# Minibinder variants against a Methanomicrobiaceae protein adenylyltransferase

Target sequence: MEPESAFPDLLKYDKNFEELCRKYKVSEMFIFGSAIRSDFDPEKSDIDIMVSFRKMTPAEHADSYFGLLEELEKYFGCNIDLLEKEAVKNPYLKKNIDESGVMVYASA

Starting binder sequence: MTVEERIKEFEKILALEDEWYTIPKVLYGAELLREAFREIKNWKAARFLRAAQNFLEQTYENREKYSEEELREYAIATLEHLIPVYYELKAAQ

Predicted complex (target, then binder):
């Protein structure tokens, strides 16, 4: 298991990040993959993010998905690989995210 | 087919007024956009095209959860996000 990075845990203290997630109706957000390792370099690597949204119409869902993706790329200054929780079908990936992913946002 | 031609063809297919076979239209749209991002040099436009393709493929994979109207709405919304952003990013090169 790779050493844990402090980077994702710091997001919980950033009001701007919290407001961004709320704006796009995020229910839960996890960072996983290389971004939670101590050797992560945001200028060379994508940030892997798993997200779930509140229930919405198809148009609202698309607005949240594409809007959130664009804003996260601006926020982090690097490429984002945005994966929806409901689209994760691989049980190994799902278990890895559950065991090693860092929750960075959850709505009340 | 160029990326622009693929986008226009998908838009044309969705504009057809027949009500049958929305699921095949969504699948065909996903196939039209498949791997098209690899042919684009503008990396921001390519990334956005890939995101639109992924979102549409997810819609198709979850099709049993949605009505025909919802599937059509997902496909239209995907195009409505793709078209203006892609052309703005391409024009900025």
């Amino acid at each position: 298991m790779e050493p844990e990075s402090a980077f994702p845990d710091l997001l919980k203290y950033d009001k701007n990040f919290e407001e961004l997630c709320r704006k796009y109706k995020v229910s839960e957000m996890f960072i996983f993959g290389s971004a939670i390792r101590s050797d992560f370099d945001p200028e060379k690597s994508d940030i892997d993010i798993m997200v779930s949204f509140r229930k919405m119409t198809p148009a609202e869902h698309a607005d949240s998905y594409f809007g959130l993706l664009e804003e996260l790329e601006k926020y982090f200054g690097c490429n984002i690989d945005l994966l929806e929780k409901e689209a994760v079908k691989n049980p190994y990936l799902k278990k890895n995210i559950d065991e090693s992913g860092v929750m960075v946002y959850a709505s009340a | 087919m160029t990326v622009e031609e693929r986008i226009k063809e998908f838009e044309k297919i969705l504009a057809l007024e027949d009500e049958w076979y929305t699921i095949p239209k969504v699948l065909y749209g996903a196939e039209l956009l498949r791997e098209a991002f690899r042919e684009i040099k503008n990396w921001k436009a390519a990334r956005f095209l890939r995101a639109a393709q992924n979102f549409l493929e997810q819609t198709y994979e979850n099709r049993e959860k949605y009505s025909e109207e919802e599937l059509r709405e997902y496909a239209i919304a995907t195009l409505e996000h793709l078209i203006p952003v892609y052309y703005e990013l391409k024009a900025a090169q």

The target is a protein adenylyltransferase from Methanomicrobiaceae, or possibly one domain of it, and the binder is a helical minibinder of 93 residues. The site centres on a target helix that presents P58, A59, H61, A62, D63, Y65, F66 and L69, a largely nonpolar surface with a few polar groups. Beside it lies a more polar rim that includes target D46, E73, N79, D81, E84, E86, A87 and K89.

The starting binder meets this site with helices 3 and 4. On helix 3, F55 sits among target H61, A62, Y65 and F66, while F48 and A52 lean on target F66, and R47 and Q58 reach the rim. On helix 4, E70, E73 and Y74 gather around target P58. Binder Y74 also hydrogen bonds to target H61, and binder H81 to target D63.

All structures and changes in binding described here are computed predictions, not experimental observations. Each variant is built on the best design so far, called the current lead, and is compared with it.

## 1. Y74K/H81L

Y74K/H81L has a much lower predicted affinity than the starting design. Before the edits, binder Y74 rests against target P58 and H61 and hydrogen bonds to the latter, while binder H81 touches target A62, D63 and F66 and hydrogen bonds to the aspartate. The variant cannot be placed reliably on the target, so its contacts are unknown. Losing both rings and their hydrogen bonds is a plausible cause, but the cost cannot be divided between the edits. The starting design remains the current lead.

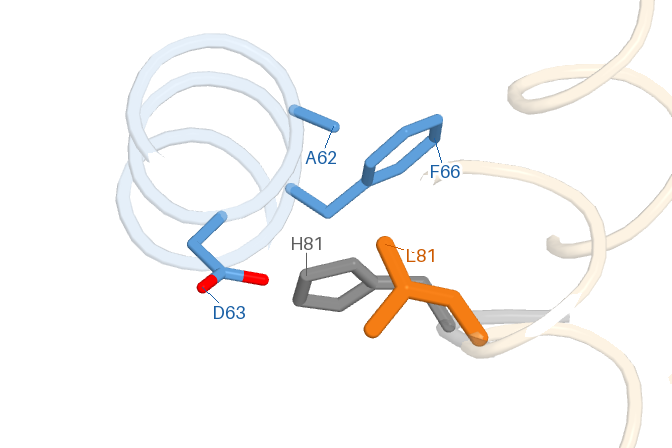
H81L beside target A62, D63 and F66, with the old side chain in gray, the new one in orange and target residues in blue. Throughout, dashed lines are the polar contacts of just the one model drawn; a bond that most other predictions lack is treated as absent in the text.

## 2. A51P

A51P is predicted to be beneficial. The alanine, on binder helix 3, only grazes target Y65, F66 and L69, whereas the proline settles against L69. Elsewhere, binder N62 gains a hydrogen bond to target K89, binder A77 meets target A59, and binder T78 meets target F66. In exchange, binder R47 loses its salt bridge to target E73, and binder H81 its contact with target A62.

Proline usually strains a helix because it lacks a backbone NH for hydrogen bonding. The scattered contact changes suggest that here it shifts how the binder sits. A51P is carried forward.

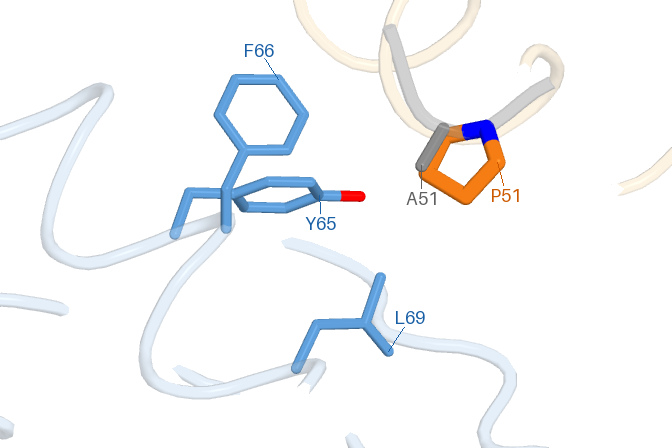
A51P with target Y65, F66 and L69.

## 3. A77I

With A77I, predicted affinity is about the same. On binder helix 4, the alanine touches target A59, and the larger isoleucine reaches target P58 as well. Binder Q58 gains a hydrogen bond to the backbone of target E84, and binder E61 comes against target K89. However, binder T78 leaves target F66, and binder H81 loses its hydrogen bond to target D63. The gains and losses may simply cancel, and the edit is not kept.

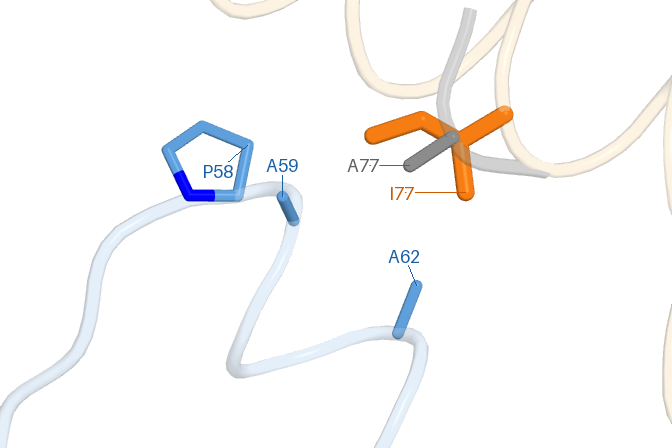
A77I with target P58, A59 and A62.

## 4. Y74S

Y74S is predicted to be strongly deleterious. Serine still touches target P58, but loses both the packing and the hydrogen bond that tyrosine makes with target H61. Binder Q58 also parts from target A87, and binder N62 loses its hydrogen bond to target K89. A hydroxyl alone is apparently not enough: the tyrosine ring probably supplies both a packing surface and the reach to the histidine. The current lead keeps Y74.

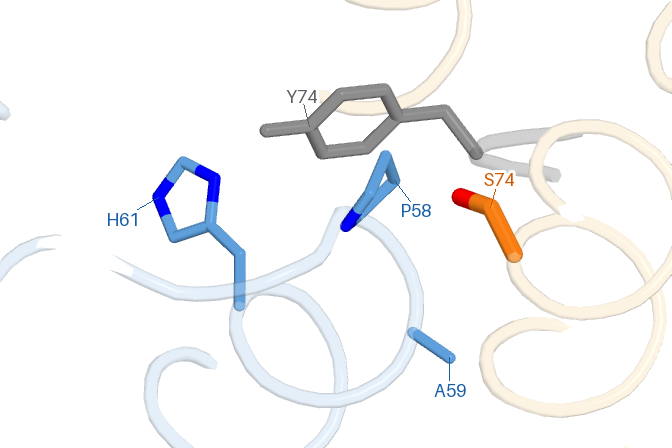
Y74S beside target P58, A59 and H61.

## 5. E61D

E61D is predicted to be neutral. The glutamate, on binder helix 3, only brushes target K89, and the shorter aspartate makes no lasting contact with the target. Opposite charges near each other can look important, but this marginal pairing seems to contribute little. The current lead is unchanged.

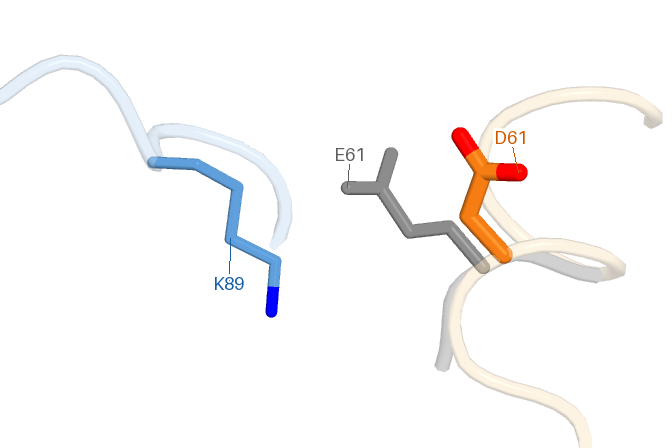
E61D and target K89.

## 6. F55I

F55I gives a far lower predicted affinity. The binder's phenylalanine lies in the middle of the site, against target H61, A62, Y65 and F66, and with isoleucine no dependable bound arrangement emerges. Isoleucine is also hydrophobic, but it is shorter and branches next to the backbone, so it probably fits poorly into the space that the flat ring fills. The edit is dropped.

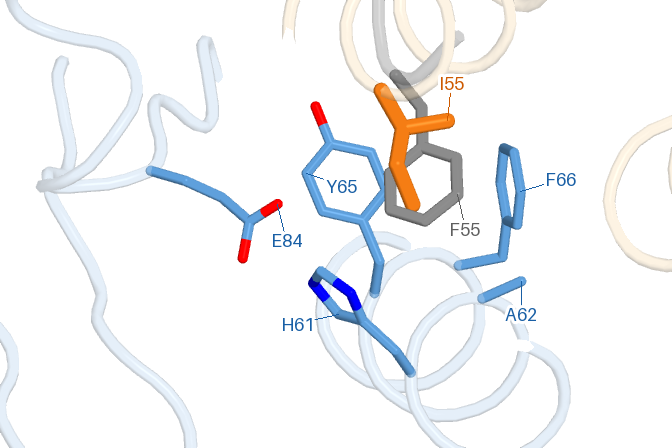
F55I among target H61, A62, Y65, F66 and E84.

## 7. E61Y/A77E

Together, E61Y/A77E are predicted to be strongly deleterious. Binder Y61 lies against target K89, which the original glutamate hardly reaches, and binder N62 loses its hydrogen bond to that lysine. Binder E77 keeps the contact with target A59 and adds target A62, but brings its negative charge close to target D63.

Repulsion between the carboxylates is a reasonable suspect, since the bulky but uncharged isoleucine is tolerated at binder position 77. Neither edit is tested alone, however, so E61Y may share the blame. Neither is kept.

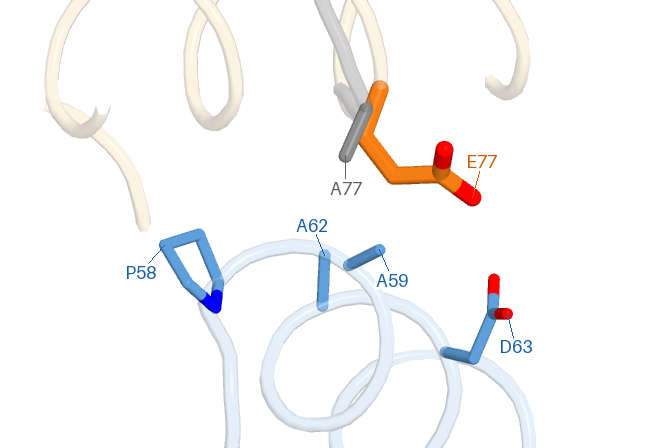
A77E with target P58, A59, A62 and D63.

## 8. R47T/Q58N

R47T/Q58N leaves predicted affinity essentially unchanged. In the current lead, binder R47 forms a salt bridge with target D46, while threonine has no consistent partner on the target. At binder position 58, asparagine touches target A87 just as glutamine does. The salt bridge may be worth little, as is common for charge pairs exposed to water, although the edits could also offset each other. The current lead stays as it is.

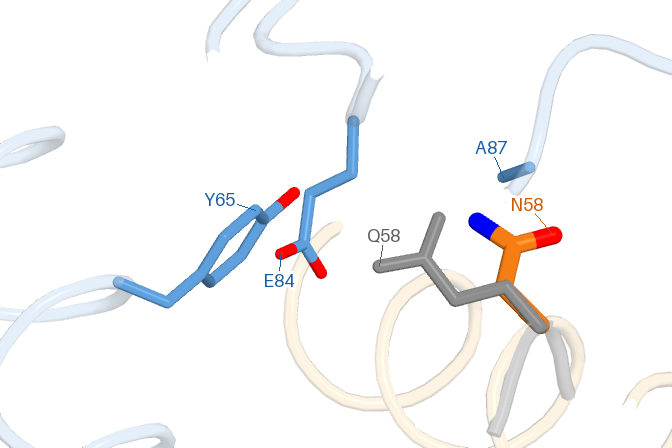
Q58N near target Y65, E84 and A87.

## 9. E70F/H81Y

For E70F/H81Y, predicted affinity is much lower. In the current lead, binder E70 rests on target P58, and binder H81 hydrogen bonds to target D63 while touching target F66. The modelled complex of the variant is too uncertain to show what the new rings do. Tyrosine may be too long to reproduce the histidine's hydrogen bond, but its effect cannot be separated from that of E70F. Both edits are set aside.

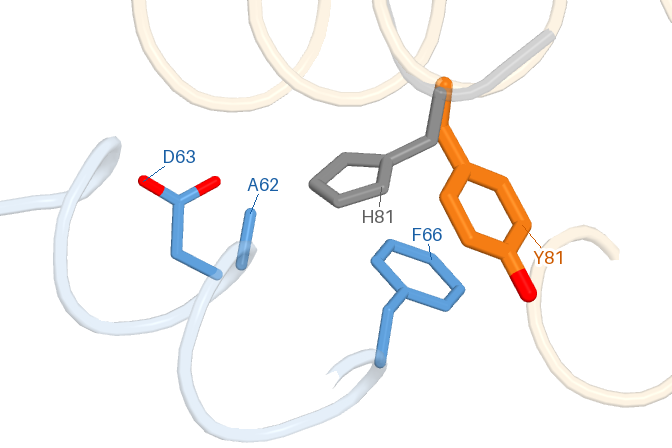
H81Y, with the variant laid onto the earlier design's pose, beside target A62, D63 and F66.

## 10. Y74I

Y74I lowers predicted affinity sharply. The edit removes the ring that lies on target P58 and H61, along with the hydroxyl available to bond to the histidine, and the variant finds no well-defined position on the target. Hydrophobic bulk alone does not appear to replace tyrosine here. The edit is not carried forward.

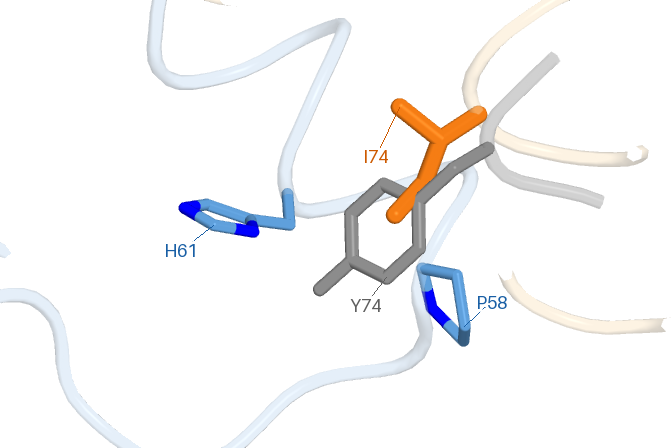
Y74I with target P58 and H61.

## 11. Y74V

Y74V is predicted to be highly deleterious. Valine is smaller than isoleucine, its side chain cannot hydrogen bond to target H61 either, and again there is no trustworthy model of the complex. Taken with serine and isoleucine, this suggests that binder position 74 depends on tyrosine's combination of length, flat surface and polar tip. The current lead still differs from the start only by A51P.

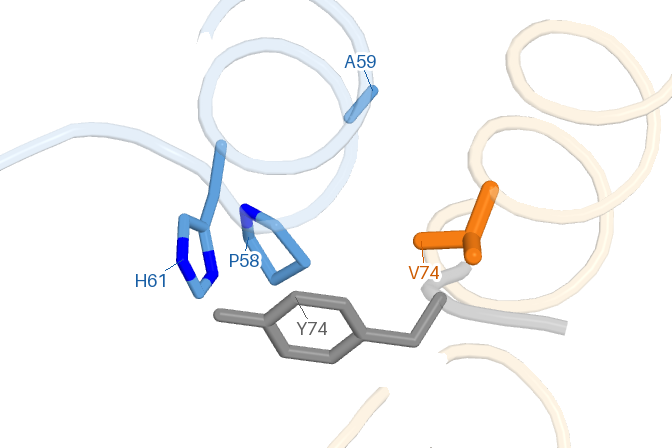
Y74V next to target P58, A59 and H61.

## 12. A77G

With A77G, predicted affinity is far lower. The alanine's methyl group sits against target A59, while glycine loses that contact and only skims target A62. This is a large effect for so small a contact, and the flexibility of glycine may add to it by loosening binder helix 4 between Y74 and H81. Alanine is retained.

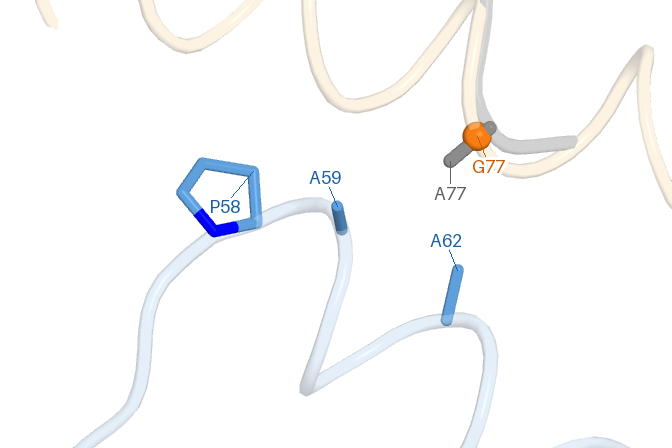
A77G beside target P58, A59 and A62.

## 13. Q58G

Q58G has a higher predicted affinity than the current lead. The glutamine, on binder helix 3, lies against target A87, which glycine scarcely touches, so the local contact does not explain the result. The gains appear elsewhere: binder F55 now reaches target E84, and binder R47 forms a salt bridge with target E73 and a hydrogen bond to target N79.

Removing the side chain may let the helix settle more closely, in a way that the modest shortening to asparagine does not. The current lead becomes A51P/Q58G.

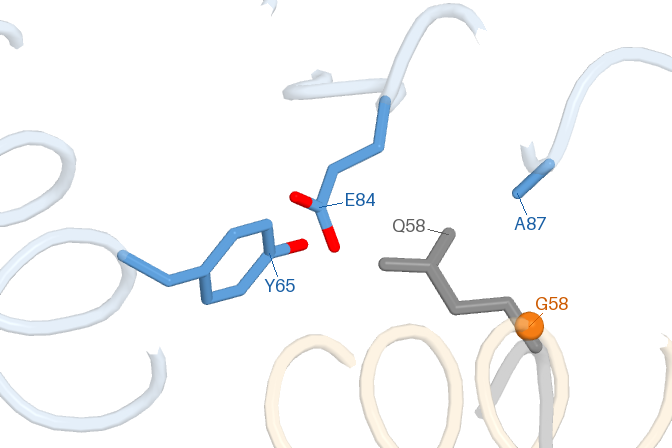
Q58G with target Y65, E84 and A87.

## 14. W20E/P51A

W20E/P51A is predicted to be beneficial. Binder position 20 lies in a loop and has no persistent target contact as either tryptophan or glutamate. Restoring alanine at position 51 trades proline's packing on target L69 for glancing contact with target Y65, F66 and L69. Meanwhile, binder F48 gains packing on target F66, binder H81 gains packing on target D63, and binder R47 swaps its salt bridge from target E73 to target D46.

Proline is favored in variant 2, so its value may depend on whether position 58 is glutamine or glycine, or W20E may help indirectly. Neither edit can be credited alone. Both are carried forward, making the current lead W20E/Q58G relative to the start.

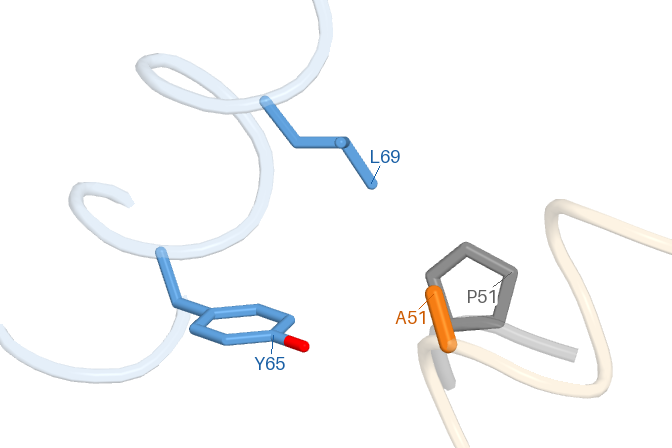
P51A beside target Y65 and L69.

## 15. F55L

F55L makes little difference to predicted affinity. Leucine keeps the contacts with target A62, Y65 and F66 but gives up target H61 and E84. The backbone of binder A51 gains a hydrogen bond to target Y65, and binder H81 no longer packs against target D63. Aromaticity thus seems dispensable at this position. Leucine branches farther from the backbone than isoleucine and may fit better for that reason, though the two are tested in different leads. The current lead keeps F55.

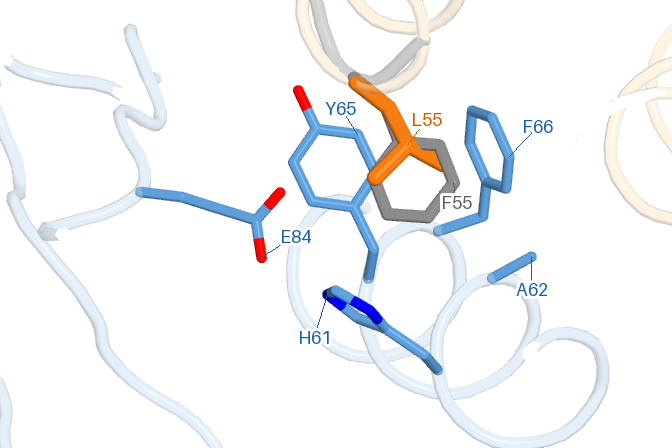
F55L among target H61, A62, Y65, F66 and E84.

## 16. A51K/A52L

A51K/A52L is predicted to be deleterious. Unlike the alanine it replaces, binder K51 engages the target extensively: it lies along L69, forms a salt bridge with E73, and hydrogen bonds to N79 and the backbone of I80. Binder L52 touches target F66, as A52 does. Elsewhere, binder F55 loses target E84, binder N62 loses its hydrogen bond to the backbone of target E86, and binder H81 loses its packing on target D63.

The larger side chains may push the binder away from its other contacts, and stripping water from a lysine can cost as much as its new bonds return. The responsible edit is not isolated, and neither is kept.

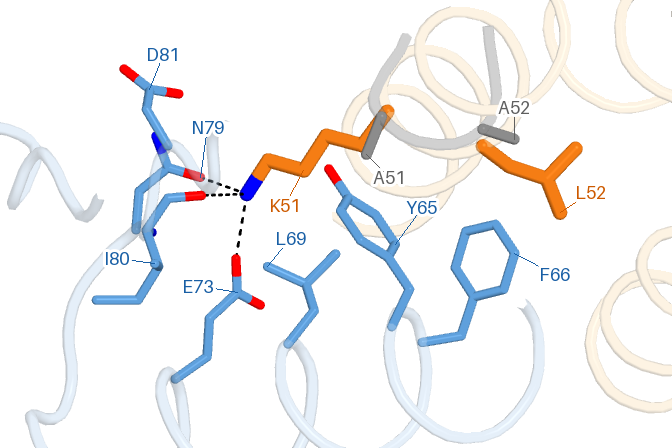
A51K/A52L with target Y65, F66, L69, E73, N79, I80 and D81.

## The overall best design

The best design is variant 14, which differs from the start by W20E/Q58G. Its predicted affinity is much higher than that of the starting design, and its interface is modelled with confidence.

Final binder sequence: MTVEERIKEFEKILALEDEEYTIPKVLYGAELLREAFREIKNWKAARFLRAAQNFLEGTYENREKYSEEELREYAIATLEHLIPVYYELKAAQ

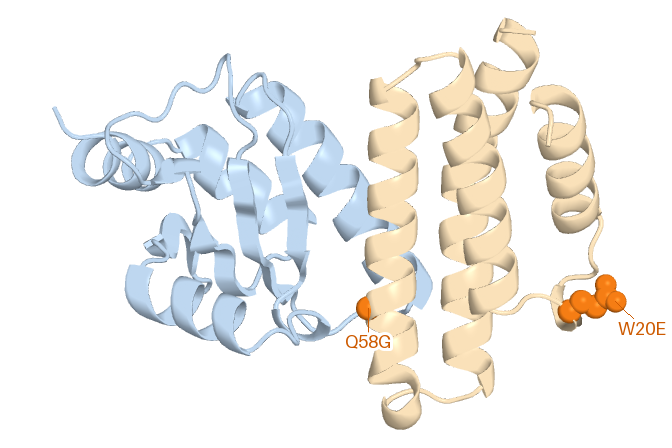
The whole final complex, with the target in pale blue, the binder in pale orange and the side chains that differ from the start as orange spheres.

## What this target wants from a binder

The predictions favor a binder anchored on the target helix from P58 to F66 by positions 55 and 74. Binder position 55 suits phenylalanine or leucine against target A62, Y65 and F66. Position 74 favors tyrosine, which covers target P58 and hydrogen bonds to target H61. Position 77 suits a nonpolar side chain against target A59, and alanine is enough. Histidine at 81, spanning target D63 and F66, looks worth keeping, although it is only ever changed alongside another residue.

Around this core, binder F48, A52 and T78 enclose target F66, and binder N62 hydrogen bonds to target E86 and K89. Binder R47 pairs with target D46 and D81, though edits involving binder R47 or E61D are predicted to be neutral in an earlier lead. Glycine is favored at binder position 58, and alanines at 51 and 52 are preferred to the lysine and leucine pair.

The predictions argue against isoleucine at 55, short or β-branched residues at 74, glycine at 77 and, less certainly, a negative charge at 77 near target D63. They also favor judging an edit across the whole interface, since a side chain that adds contacts of its own can cost others their fit.